User: Which surface does this antibody Fv cover on its target, a lysozyme inhibitor LprI-like N-terminal domain-containing protein from Azospirillaceae?

Target: MSGARKEPNMRCLSAMMLVILFGITPAYADDCENAVDQAAMNTCAAEAYAQADKQLNERYKEVMATLDPARQDALKQAQRDWIKYRDSHCKAEAAAVQGGTMYGAVLNACLAETTKDRVEKLK

Starting design: VH: QVQLKESGPGLVQPSQTLSLTCTVSGFSLTDYSVNWVRQATGRGLEWMGGVNYVGKTDYNSALKSRLTITRDTSKSQVFLKMHSLQSEDTATYYCARGSRDGGAPGIGLDAWGQGTTVTVSS VL: DIQMTQSPASLSASLGETVTIECRASEDFFYRLAWYQQKPGKSPQLLIYNVDDLHTGVPSRFSGSGSGTQYSLKINSLQSEDVASYFCQHKSDGKFTFGGGTKLELK

Co-folded model of the target and the binder:
């Protein structure tokens, strides 16, 4: 959905519609959709992944501190398996642009999105 | 195929600035990070800093005040400059490649240069 | 800053023995751990990443394990070419931290 800048009268949308649109747009998607050239897209994707990775590390530490040893072991294994899945999945997503200037942006955007999803699933 | 090679002066005087070059081949600096690691004789490895595939730098907090890492992607070169050298900076200096994922968790330094020895003479 | 403590600092073992090198992190949160081998006079080489994944070309007699703050490198059936220094390493927030190293020698 175009933002208010692309549609001048979109600022007149009902508060309910604007809240719904903002509520479903992840910060990652907004950050990188506004990049104006390839260099900005690459930088945005790299920063988005770096931030998501930091959030994951923090959430993992918080959750681990609340678990008994058996549940800690189970989570450690789940995280190792999830990382392998994430890396393979995102490399597959980026494969179509491998060798091109979009590769870094596509790879890191995928890593950022999947990592943010994982942060929300760790409780 | 994948190669990294460090170059620079072998002998430097105290208080001077060290300038090293890492020349890479077999991969693009726009795809991989490059990191500097040093090792004093008979000692462990010390990560100094690195530059990622989009040009963002990170530094060891202990060295940050006198260390600058830059790169020239068209020449496939990464540069290290470190000011205010002291005898404790005598070491072998390595450049090493991070993984293609731009530093994704659990991925290490998978290709290393031969290293260059720098002596800070008194 | 996170500190990585390796033990032992040095180790002597015979050919064919199984050896274990330990690495302890100052904070819990280290499933992102790597091991490096540095043979005398050579550059370090990546041995294991992600705690227990062998880097390409690394013999299967090497294995990694661990969780939380405790990690181990195990060498089954020690060979003469395994004489080296071994370093654990953590990466977080764009920064690397190495352990102090373990020097492995033959008896």
């Amino acid at each position: 959905m175009s933002g208010a800048r692309k549609e001048p009268n979109m600022r007149c949308l009902s508060a309910m519609m604007l809240v719904i649109l903002f509520g479903i747009t992840p910060a990652y998607a907004d950050d990188c959709e506004n990049a104006v050239d390839q260099a900005a897209m690459n930088t945005c994707a790299a920063e988005a992944y770096a931030q998501a990775d930091k959030q994951l590390n923090e959430r993992y530490k918080e959750v681990m501190a609340t678990l008994d040893p058996a549940r800690q072991d189970a989570l450690k294994q789940a995280q190792r398996d999830w990382i392998k899945y994430r890396d393979s999945h995102c490399k597959a997503e980026a494969a179509a642009v491998q060798g091109g200037t979009m590769y870094g942006a596509v790879l890191n955007a995928c890593l950022a999105e999947t990592t943010k999803d994982r942060v929300e699933k760790l409780k | 195929q994948v190669q990294l090679k460090e170059s620079g002066p072998g002998l430097v005087q105290p208080s001077q600035t060290l300038s090293l070059t890492c020349t890479v081949s077999g991969f693009s600096l726009t795809d991989y990070s490059v990191n500097w690691v040093r090792q004093a004789t008979g000692r462990g490895l010390e990560w100094m800093g690195g530059v990622n595939y989009v040009g963002k730098t990170d530094y060891n907090s202990a060295l940050k005040s006198r260390l600058t890492i830059t790169r020239d992607t068209s020449k496939s070169q990464v540069f290290l400059k470190m000011h205010s050298l002291q005898s404790e900076d005598t070491a072998t200096y390595y450049c090493a490649r991070g993984s293609r994922d731009g530093g994704a968790p659990g991925i290490g330094l998978d290709a290393w240069g031969q290293g260059t020895t720098v002596t800070v003479s008194s | 800053d996170i500190q990585m403590t390796q033990s032992p600092a040095s180790l002597s073992a015979s050919l064919g023995e199984t050896v274990t090198i330990e690495c302890r992190a100052s904070e819990d949160f280290f499933y992102r751990l790597a091991w490096y081998q540095q043979k005398p006079g050579k550059s370090p080489q990546l041995l294991i990443y992600n705690v227990d994944d062998l880097h390409t070309g690394v013999p299967s007699r090497f294995s990694g394990s661990g969780s939380g703050t405790q990690y181990s490198l195990k060498i089954n059936s020690l060979q003469s070419e395994d004489v080296a220094s071994y370093f654990c390493q953590h990466k977080s927030d764009g920064k690397f931290t190495f352990g102090g190293g373990t020097k492995l020698e033959l008896k």

Expert: It covers a largely helical face that mixes charged and hydrophobic side chains. Every structure here is modelled, so each effect on binding is a prediction, not a measurement. HC and LC mark the binder's heavy and light chains, and unmarked residues are the target's. Numbering runs sequentially along each chain.

HC Tyr53 and HC Val54 in CDR-H2 sit against Ala46, while CDR-H3 reaches Tyr49 and Tyr103. Salt bridges join LC Glu27 to Lys61, LC Arg32 to Asp53, LC Asp52 to Arg80 and LC Asp53 to Lys84.

User: What happens with HC Pro105→Ala, LC Phe29→Val and LC Arg32→Gly?

Expert: Together they are predicted to be neutral, and the starting design stays. In CDR-L1, LC Phe29 gives up its packing against Asn57 and Lys61, and LC Arg32 its salt bridge and a hydrogen bond to Asn57. The faint contact of HC Pro105, in CDR-H3, with Tyr49 and Arg86 also goes. LC Tyr31 picks up a hydrogen bond to Asn57, but that hardly explains why the losses cost so little.

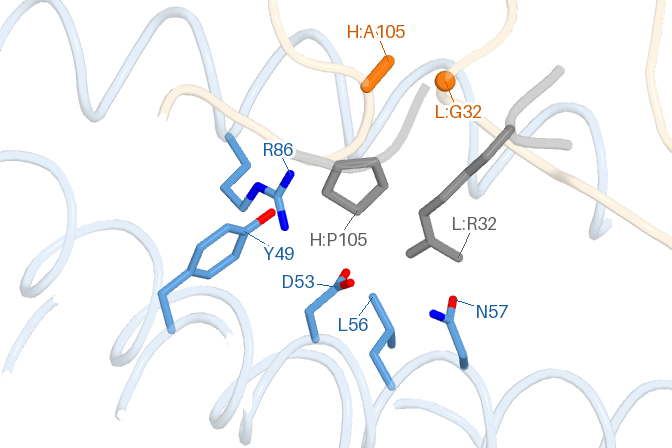
HC Pro105→Ala and LC Arg32→Gly near Tyr49, Asp53, Asn57 and Arg86, with old side chains gray, new ones orange and target residues blue. Only one of the repeated predictions is pictured each time, with dashes for its possible hydrogen bonds; some don't hold up in repeat predictions, and the text doesn't count them.

User: What about HC Tyr53→Phe, HC Gly106→Tyr and LC Phe30→Ile?

Expert: The modelled interface improves, making this the best design so far. LC Phe30 has no lasting contact, whereas isoleucine settles against Leu56, Tyr60 and Ile83, a hydrophobic patch that plausibly suits an aliphatic side chain. HC Phe53 still rests on Ala46 and Gly104 but, lacking the hydroxyl, loses hydrogen bonds to the Gly104 backbone and Asn108. HC Tyr106 grazes Asp87, which glycine does not reach. The gain cannot be assigned to any one mutation.

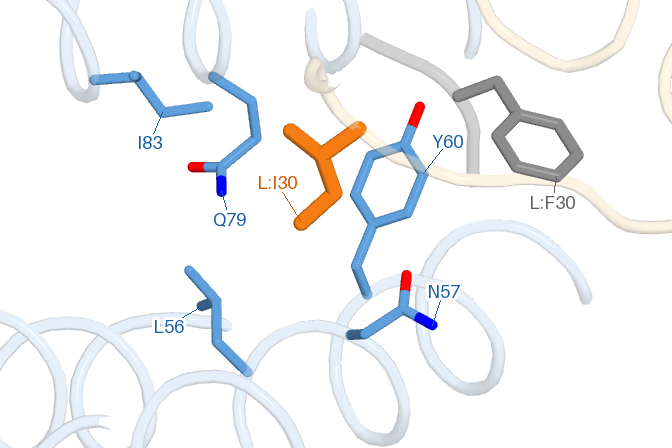
LC Phe30→Ile near Leu56, Tyr60 and Ile83, with the old binder laid onto the new pose.

User: On that background, what does HC Asp101→Lys do?

Expert: It is predicted to be strongly deleterious and is not kept. The aspartate, in CDR-H3, lies against Tyr103 and Gly104, its backbone hydrogen-bonded to Asn108. With lysine, the antibody has no reliable placement. Reversing the charge beside HC Arg100 may unsettle the loop.

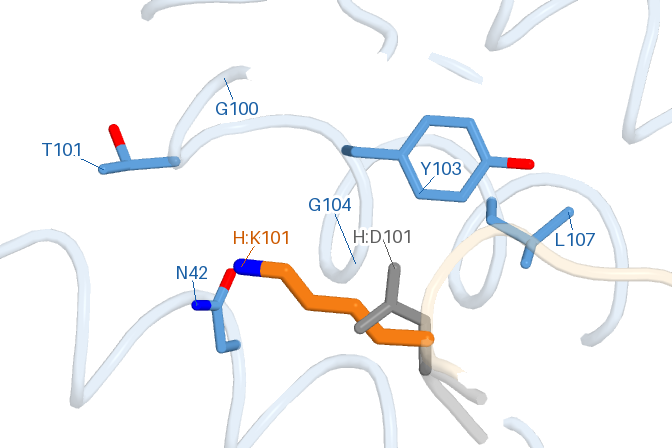
HC Asp101→Lys near Tyr103, Gly104 and Leu107, with the variant laid onto the earlier pose.

User: And LC Ile30→Met?

Expert: This mutation is predicted to be beneficial, and it carries forward. Methionine keeps Leu56 and Tyr60, leaves Ile83 and adds Asn57 and Gln79. Its longer, flexible, unbranched chain probably fits this patch better, even though neighbouring LC Tyr31 also loses contact with Ile83.

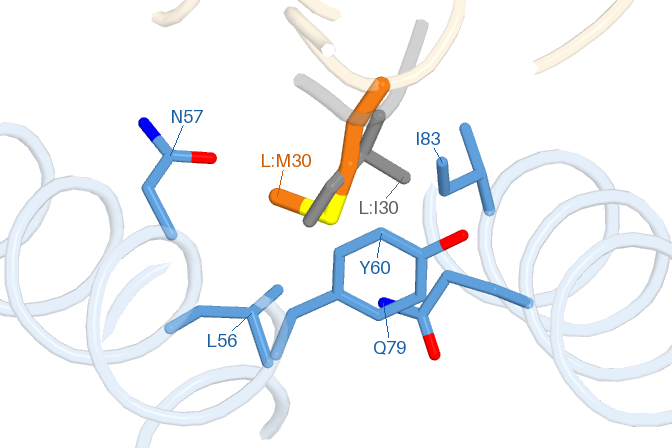
LC Ile30→Met among Leu56, Asn57, Tyr60, Gln79 and Ile83.

User: How do HC Val54→Asn, HC Ala104→Arg and LC Arg32→Gln fare?

Expert: The modelled interface deteriorates, so the best design so far stands. HC Val54 nestles against Asn42 and Thr43, but asparagine only skims Thr43. HC Ala104 touches Asp87, whereas arginine reaches Leu107 and Asn108 and brings its positive charge close to Lys91. LC Gln32 loses the salt bridge to Asp53 and the hydrogen bond to Asn57. Repulsion and lost contacts could both contribute.

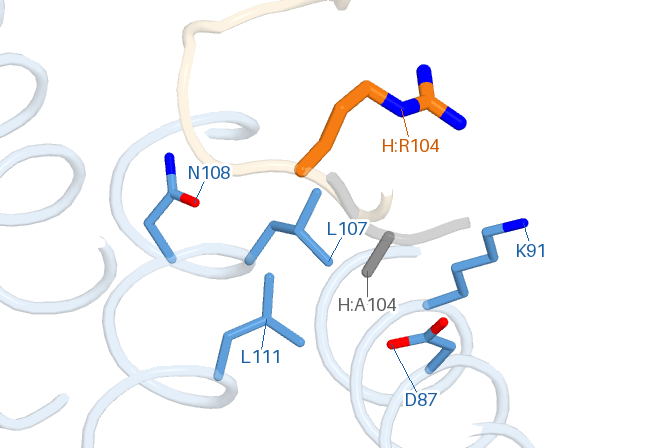
HC Ala104→Arg near Asp87, Lys91, Leu107 and Asn108.

User: What comes of LC Tyr31→Thr with LC Asp52→Arg?

Expert: The pair is predicted to be very harmful and is dropped. LC Tyr31 lies along Arg80 and hydrogen-bonds to the Lys76 backbone, while LC Asp52, in CDR-L2, forms salt bridges with Arg80 and Lys84. The variant finds no convincing binding mode. Arginine would probably be repelled by this basic patch, and threonine lacks tyrosine's reach.

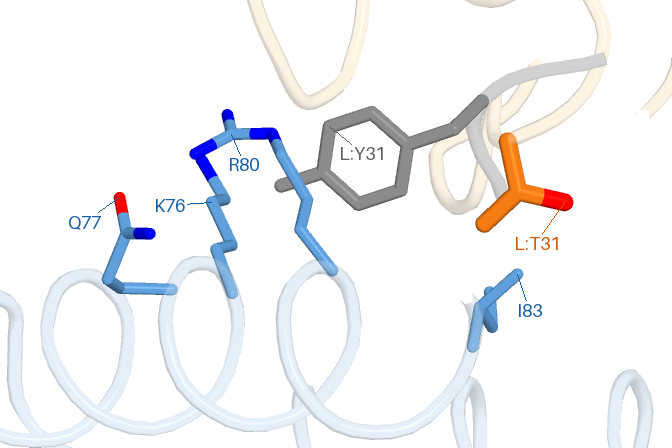
LC Tyr31→Thr near Lys76, Gln77, Arg80 and Ile83.

User: What about HC Asp101→Pro, HC Gly103→Arg and HC Ala104→Ser?

Expert: The modelled interface deteriorates sharply, and none is retained. The original contacts are modest: HC Asp101 now just brushes Leu107 and Asn108, HC Gly103 has no stable partner, and HC Ala104 meets Asp87. The variant cannot be placed with confidence, perhaps because adding proline and removing glycine restrict the shapes CDR-H3 can adopt.

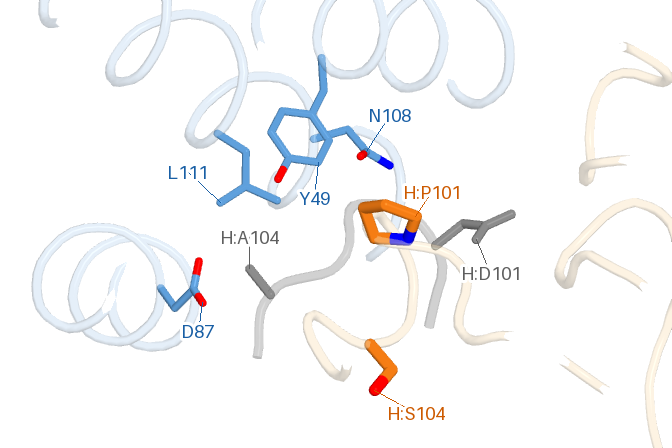
HC Asp101→Pro and HC Ala104→Ser near Tyr49, Asp87, Asn108 and Leu111.

User: And HC Arg100→Met with HC Asp101→Lys?

Expert: This combination is predicted to be helpful and becomes the best design so far. HC Met100 leans on Lys91, where arginine leaned on Tyr103. HC Lys101 trades the aspartate's marginal contacts for packing against Tyr103 and a hydrogen bond to the Gln98 backbone. Nearby, the HC Gly102 backbone bonds to Asn108, and HC Tyr106 settles onto Asp87. Since this lysine fared badly earlier, removing the adjacent positive charge may be what accommodates it.

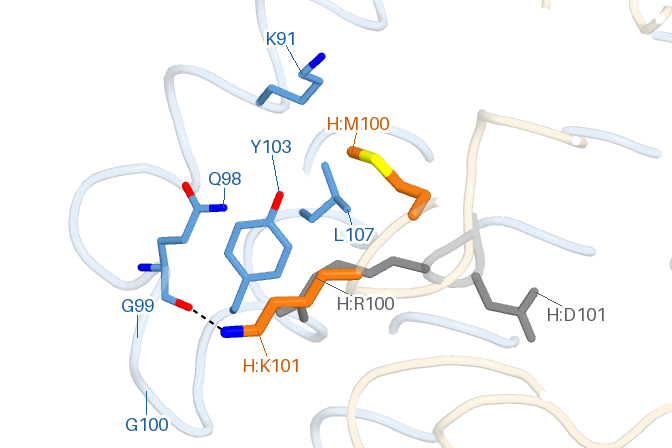
HC Arg100→Met and HC Asp101→Lys near Lys91, Gln98 and Tyr103, with the old binder laid onto the new pose.

User: What follows from HC Gly102→Lys and LC Tyr31→His?

Expert: They are predicted to be highly deleterious and are discarded. No dependable complex emerges. A side chain at HC position 102 might disturb the backbone bond to Asn108, and histidine may be too short to reproduce the contacts of LC Tyr31 with Lys76 and Arg80.

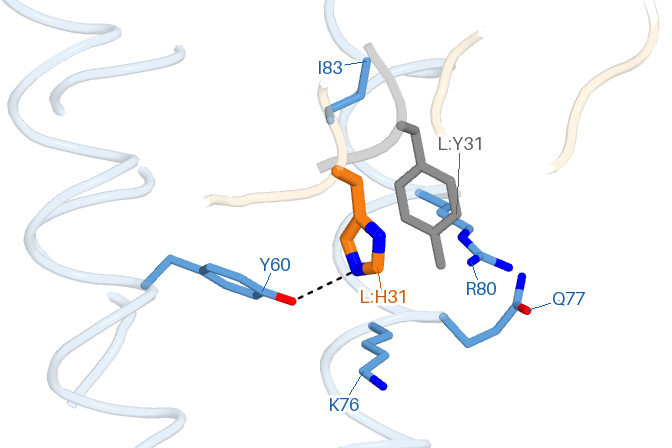
LC Tyr31→His near Lys76, Arg80 and Ile83.

User: How about HC Val54→Tyr and HC Lys101→Ser?

Expert: Here the modelled interface deteriorates greatly, so neither stays. HC Tyr54 keeps Thr43 and Ala46 but loses Asn42. HC Ser101 retains Tyr103 and bonds to Asn108 through its backbone, but the bond to Gln98 disappears. HC Gly102 and HC Tyr106 lose contacts too, and LC Arg32 ends up near the like-charged Arg86. A bulkier residue in one loop and a shorter one in another may disturb how the antibody sits.

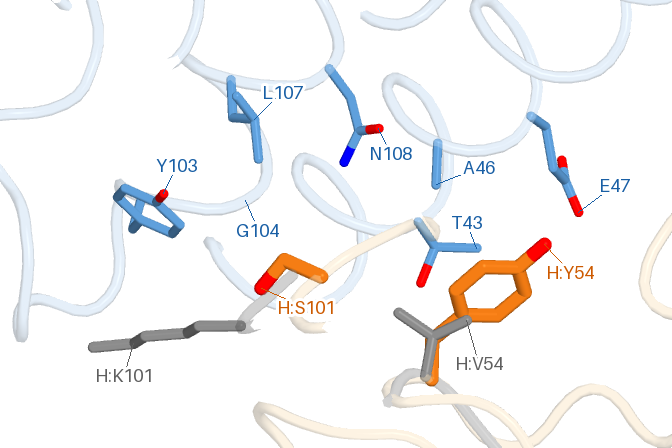
HC Val54→Tyr and HC Lys101→Ser near Thr43, Ala46, Tyr103 and Asn108, with the old binder laid onto the new pose.

User: What do HC Phe53→His, HC Lys101→Gln and HC Pro105→Tyr do?

Expert: This design is predicted to be very harmful to binding and is set aside. The antibody shifts on the target. HC Phe53 fits against Asn42, Ala46 and Gly104, whereas the more polar histidine makes only glancing contacts. HC Gln101 keeps Tyr103 but bonds to the backbone of Gly104 instead of Gln98. HC Tyr105 meets Ile83 in place of proline's Asp87 and Leu111, which suggests a repositioned CDR-H3.

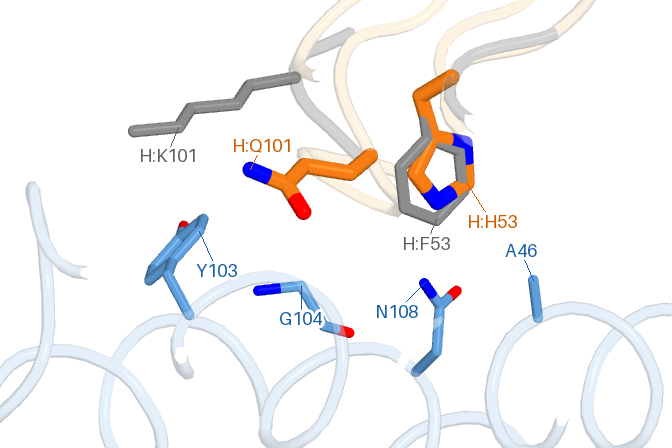
HC Phe53→His and HC Lys101→Gln near Ala46, Tyr103, Gly104 and Asn108, with the old binder laid onto the new pose.

User: What about HC Met100→Arg alone?

Expert: The reversion is predicted to be severely deleterious, so methionine remains. With arginine replacing the residue that rests on Lys91, no trustworthy placement is found. HC Arg100 is tolerated beside HC Asp101 but fares badly in both designs with HC Lys101, which points to the adjacent positive charges as the likely problem.

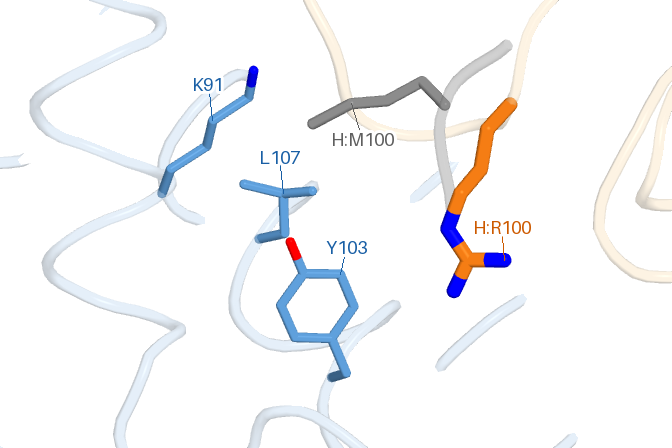
HC Met100→Arg near Lys91, Tyr103 and Leu107.

User: And HC Val54→Phe, HC Tyr106→Phe and LC Asp52→Ser?

Expert: The modelled interface deteriorates steeply, leaving the best design so far unchanged. The variant's position is uncertain, but HC Phe106 lacks the hydroxyl for tyrosine's hydrogen bond to Lys91, and LC Ser52 cannot form salt bridges with Arg80 and Lys84. HC Phe54 may also crowd the spot that valine fills by Asn42, Thr43 and Ala46.

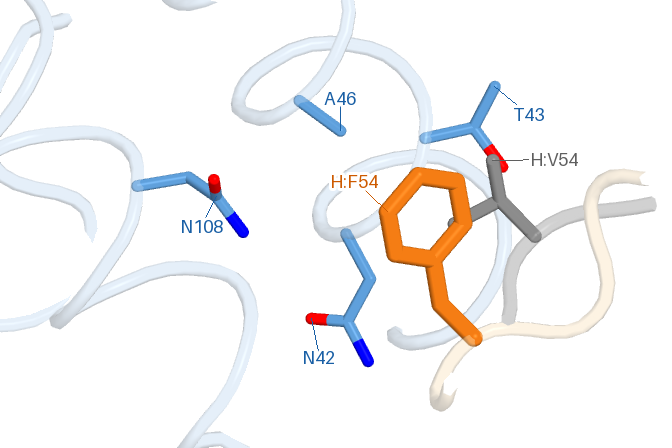
HC Val54→Phe near Asn42, Thr43, Ala46 and Asn108.

User: What is the effect of HC Lys101→Trp, LC Met30→Leu and LC Arg32→Lys?

Expert: Jointly they are predicted to be very harmful, and none is adopted. HC Trp101 lies against Tyr103 and Gly104 without the bond to Gln98, while CDR-H2 loses some packing. LC Leu30 exchanges Asn57 for Ile83 and a backbone bond to Arg80. LC Lys32 preserves the salt bridge to Asp53 but not the hydrogen bond to Asn57. New contacts, including those of LC Tyr31 with Ile83 and Arg86, apparently do not compensate.

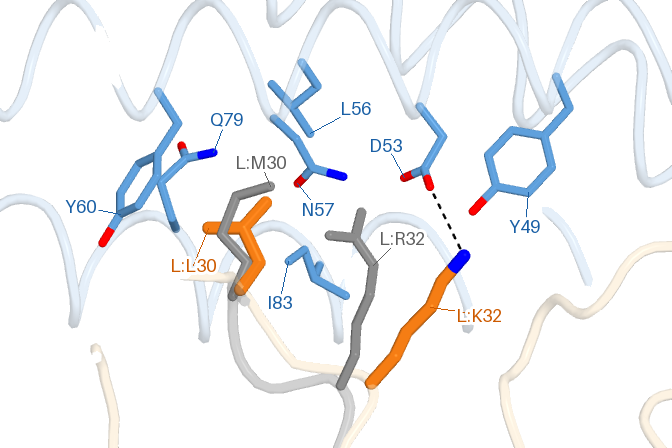
LC Met30→Leu and LC Arg32→Lys near Asp53, Asn57, Tyr60 and Ile83.

User: How do LC Asp28→Ser, LC Tyr31→Trp and LC Asp93→Glu fare?

Expert: The modelled interface deteriorates severely, and they are not carried forward. LC Asp28 touches and hydrogen-bonds to Tyr60, whereas LC Asp93, in CDR-L3, only brushes Lys54 and Asn57. The variant has no credible docked arrangement. Serine may lose the hold on Tyr60, and tryptophan may fit poorly where LC Tyr31 meets Lys76 and Arg80.

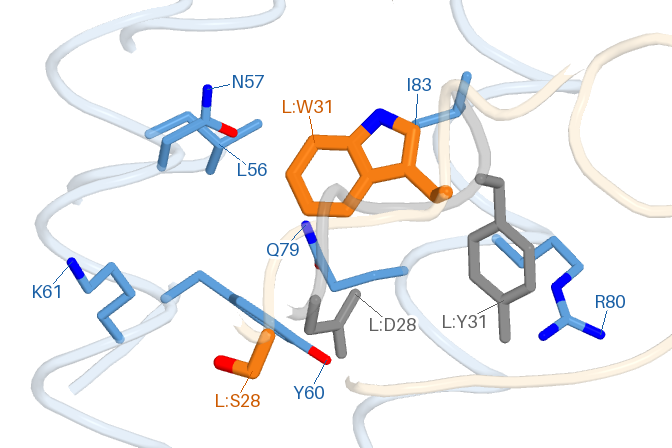
LC Asp28→Ser and LC Tyr31→Trp near Tyr60, Lys61, Arg80 and Ile83.

User: Which design is best overall?

Expert: The one combining HC Tyr53→Phe, HC Arg100→Met, HC Asp101→Lys, HC Gly106→Tyr and LC Phe30→Met. Its interface is confidently modelled and predicted to be far better than the starting one.

Final design: VH: QVQLKESGPGLVQPSQTLSLTCTVSGFSLTDYSVNWVRQATGRGLEWMGGVNFVGKTDYNSALKSRLTITRDTSKSQVFLKMHSLQSEDTATYYCARGSMKGGAPYIGLDAWGQGTTVTVSS VL: DIQMTQSPASLSASLGETVTIECRASEDFMYRLAWYQQKPGKSPQLLIYNVDDLHTGVPSRFSGSGSGTQYSLKINSLQSEDVASYFCQHKSDGKFTFGGGTKLELK

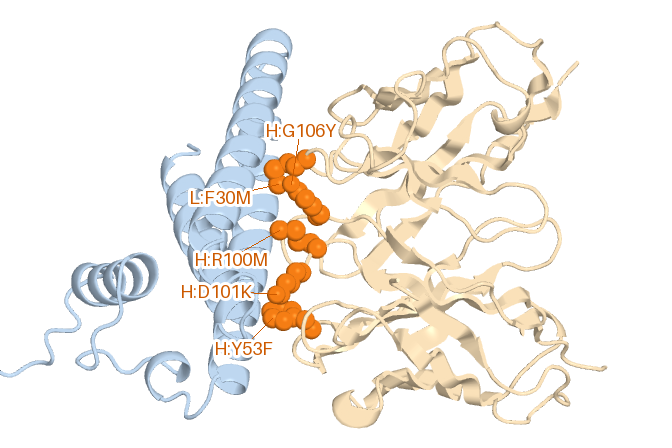
The final complex, with the target pale blue, the binder pale orange and side chains that differ from the start as orange spheres.

User: What does this target want from a binder?

Expert: The predictions favor a flexible hydrophobic side chain at LC position 30, against Leu56 and Tyr60, where methionine beats isoleucine. In CDR-H3, they favor uncharged HC Met100 on Lys91, paired with HC Lys101 reaching Gln98 and Tyr103. Single mutations support both methionines.

The remaining evidence comes from combined mutations and is less certain. It favors hydrophobic HC Phe53 and compact HC Val54 near Ala46, HC Gly102 at Asn108, and HC Pro105 and HC Tyr106 around Asp87. It also supports keeping LC Tyr31 by Lys76 and Arg80, and acidic LC Asp52 facing Arg80 and Lys84. Not every salt bridge looks essential, since one design loses that of LC Arg32 without a net predicted cost.

The predictions disfavor positive charges at both HC positions 100 and 101 together and, more tentatively, bulky rings at HC position 54, replacing the glycines at HC positions 102 and 103, and pointing arginine at the basic patch of Arg80 and Lys84.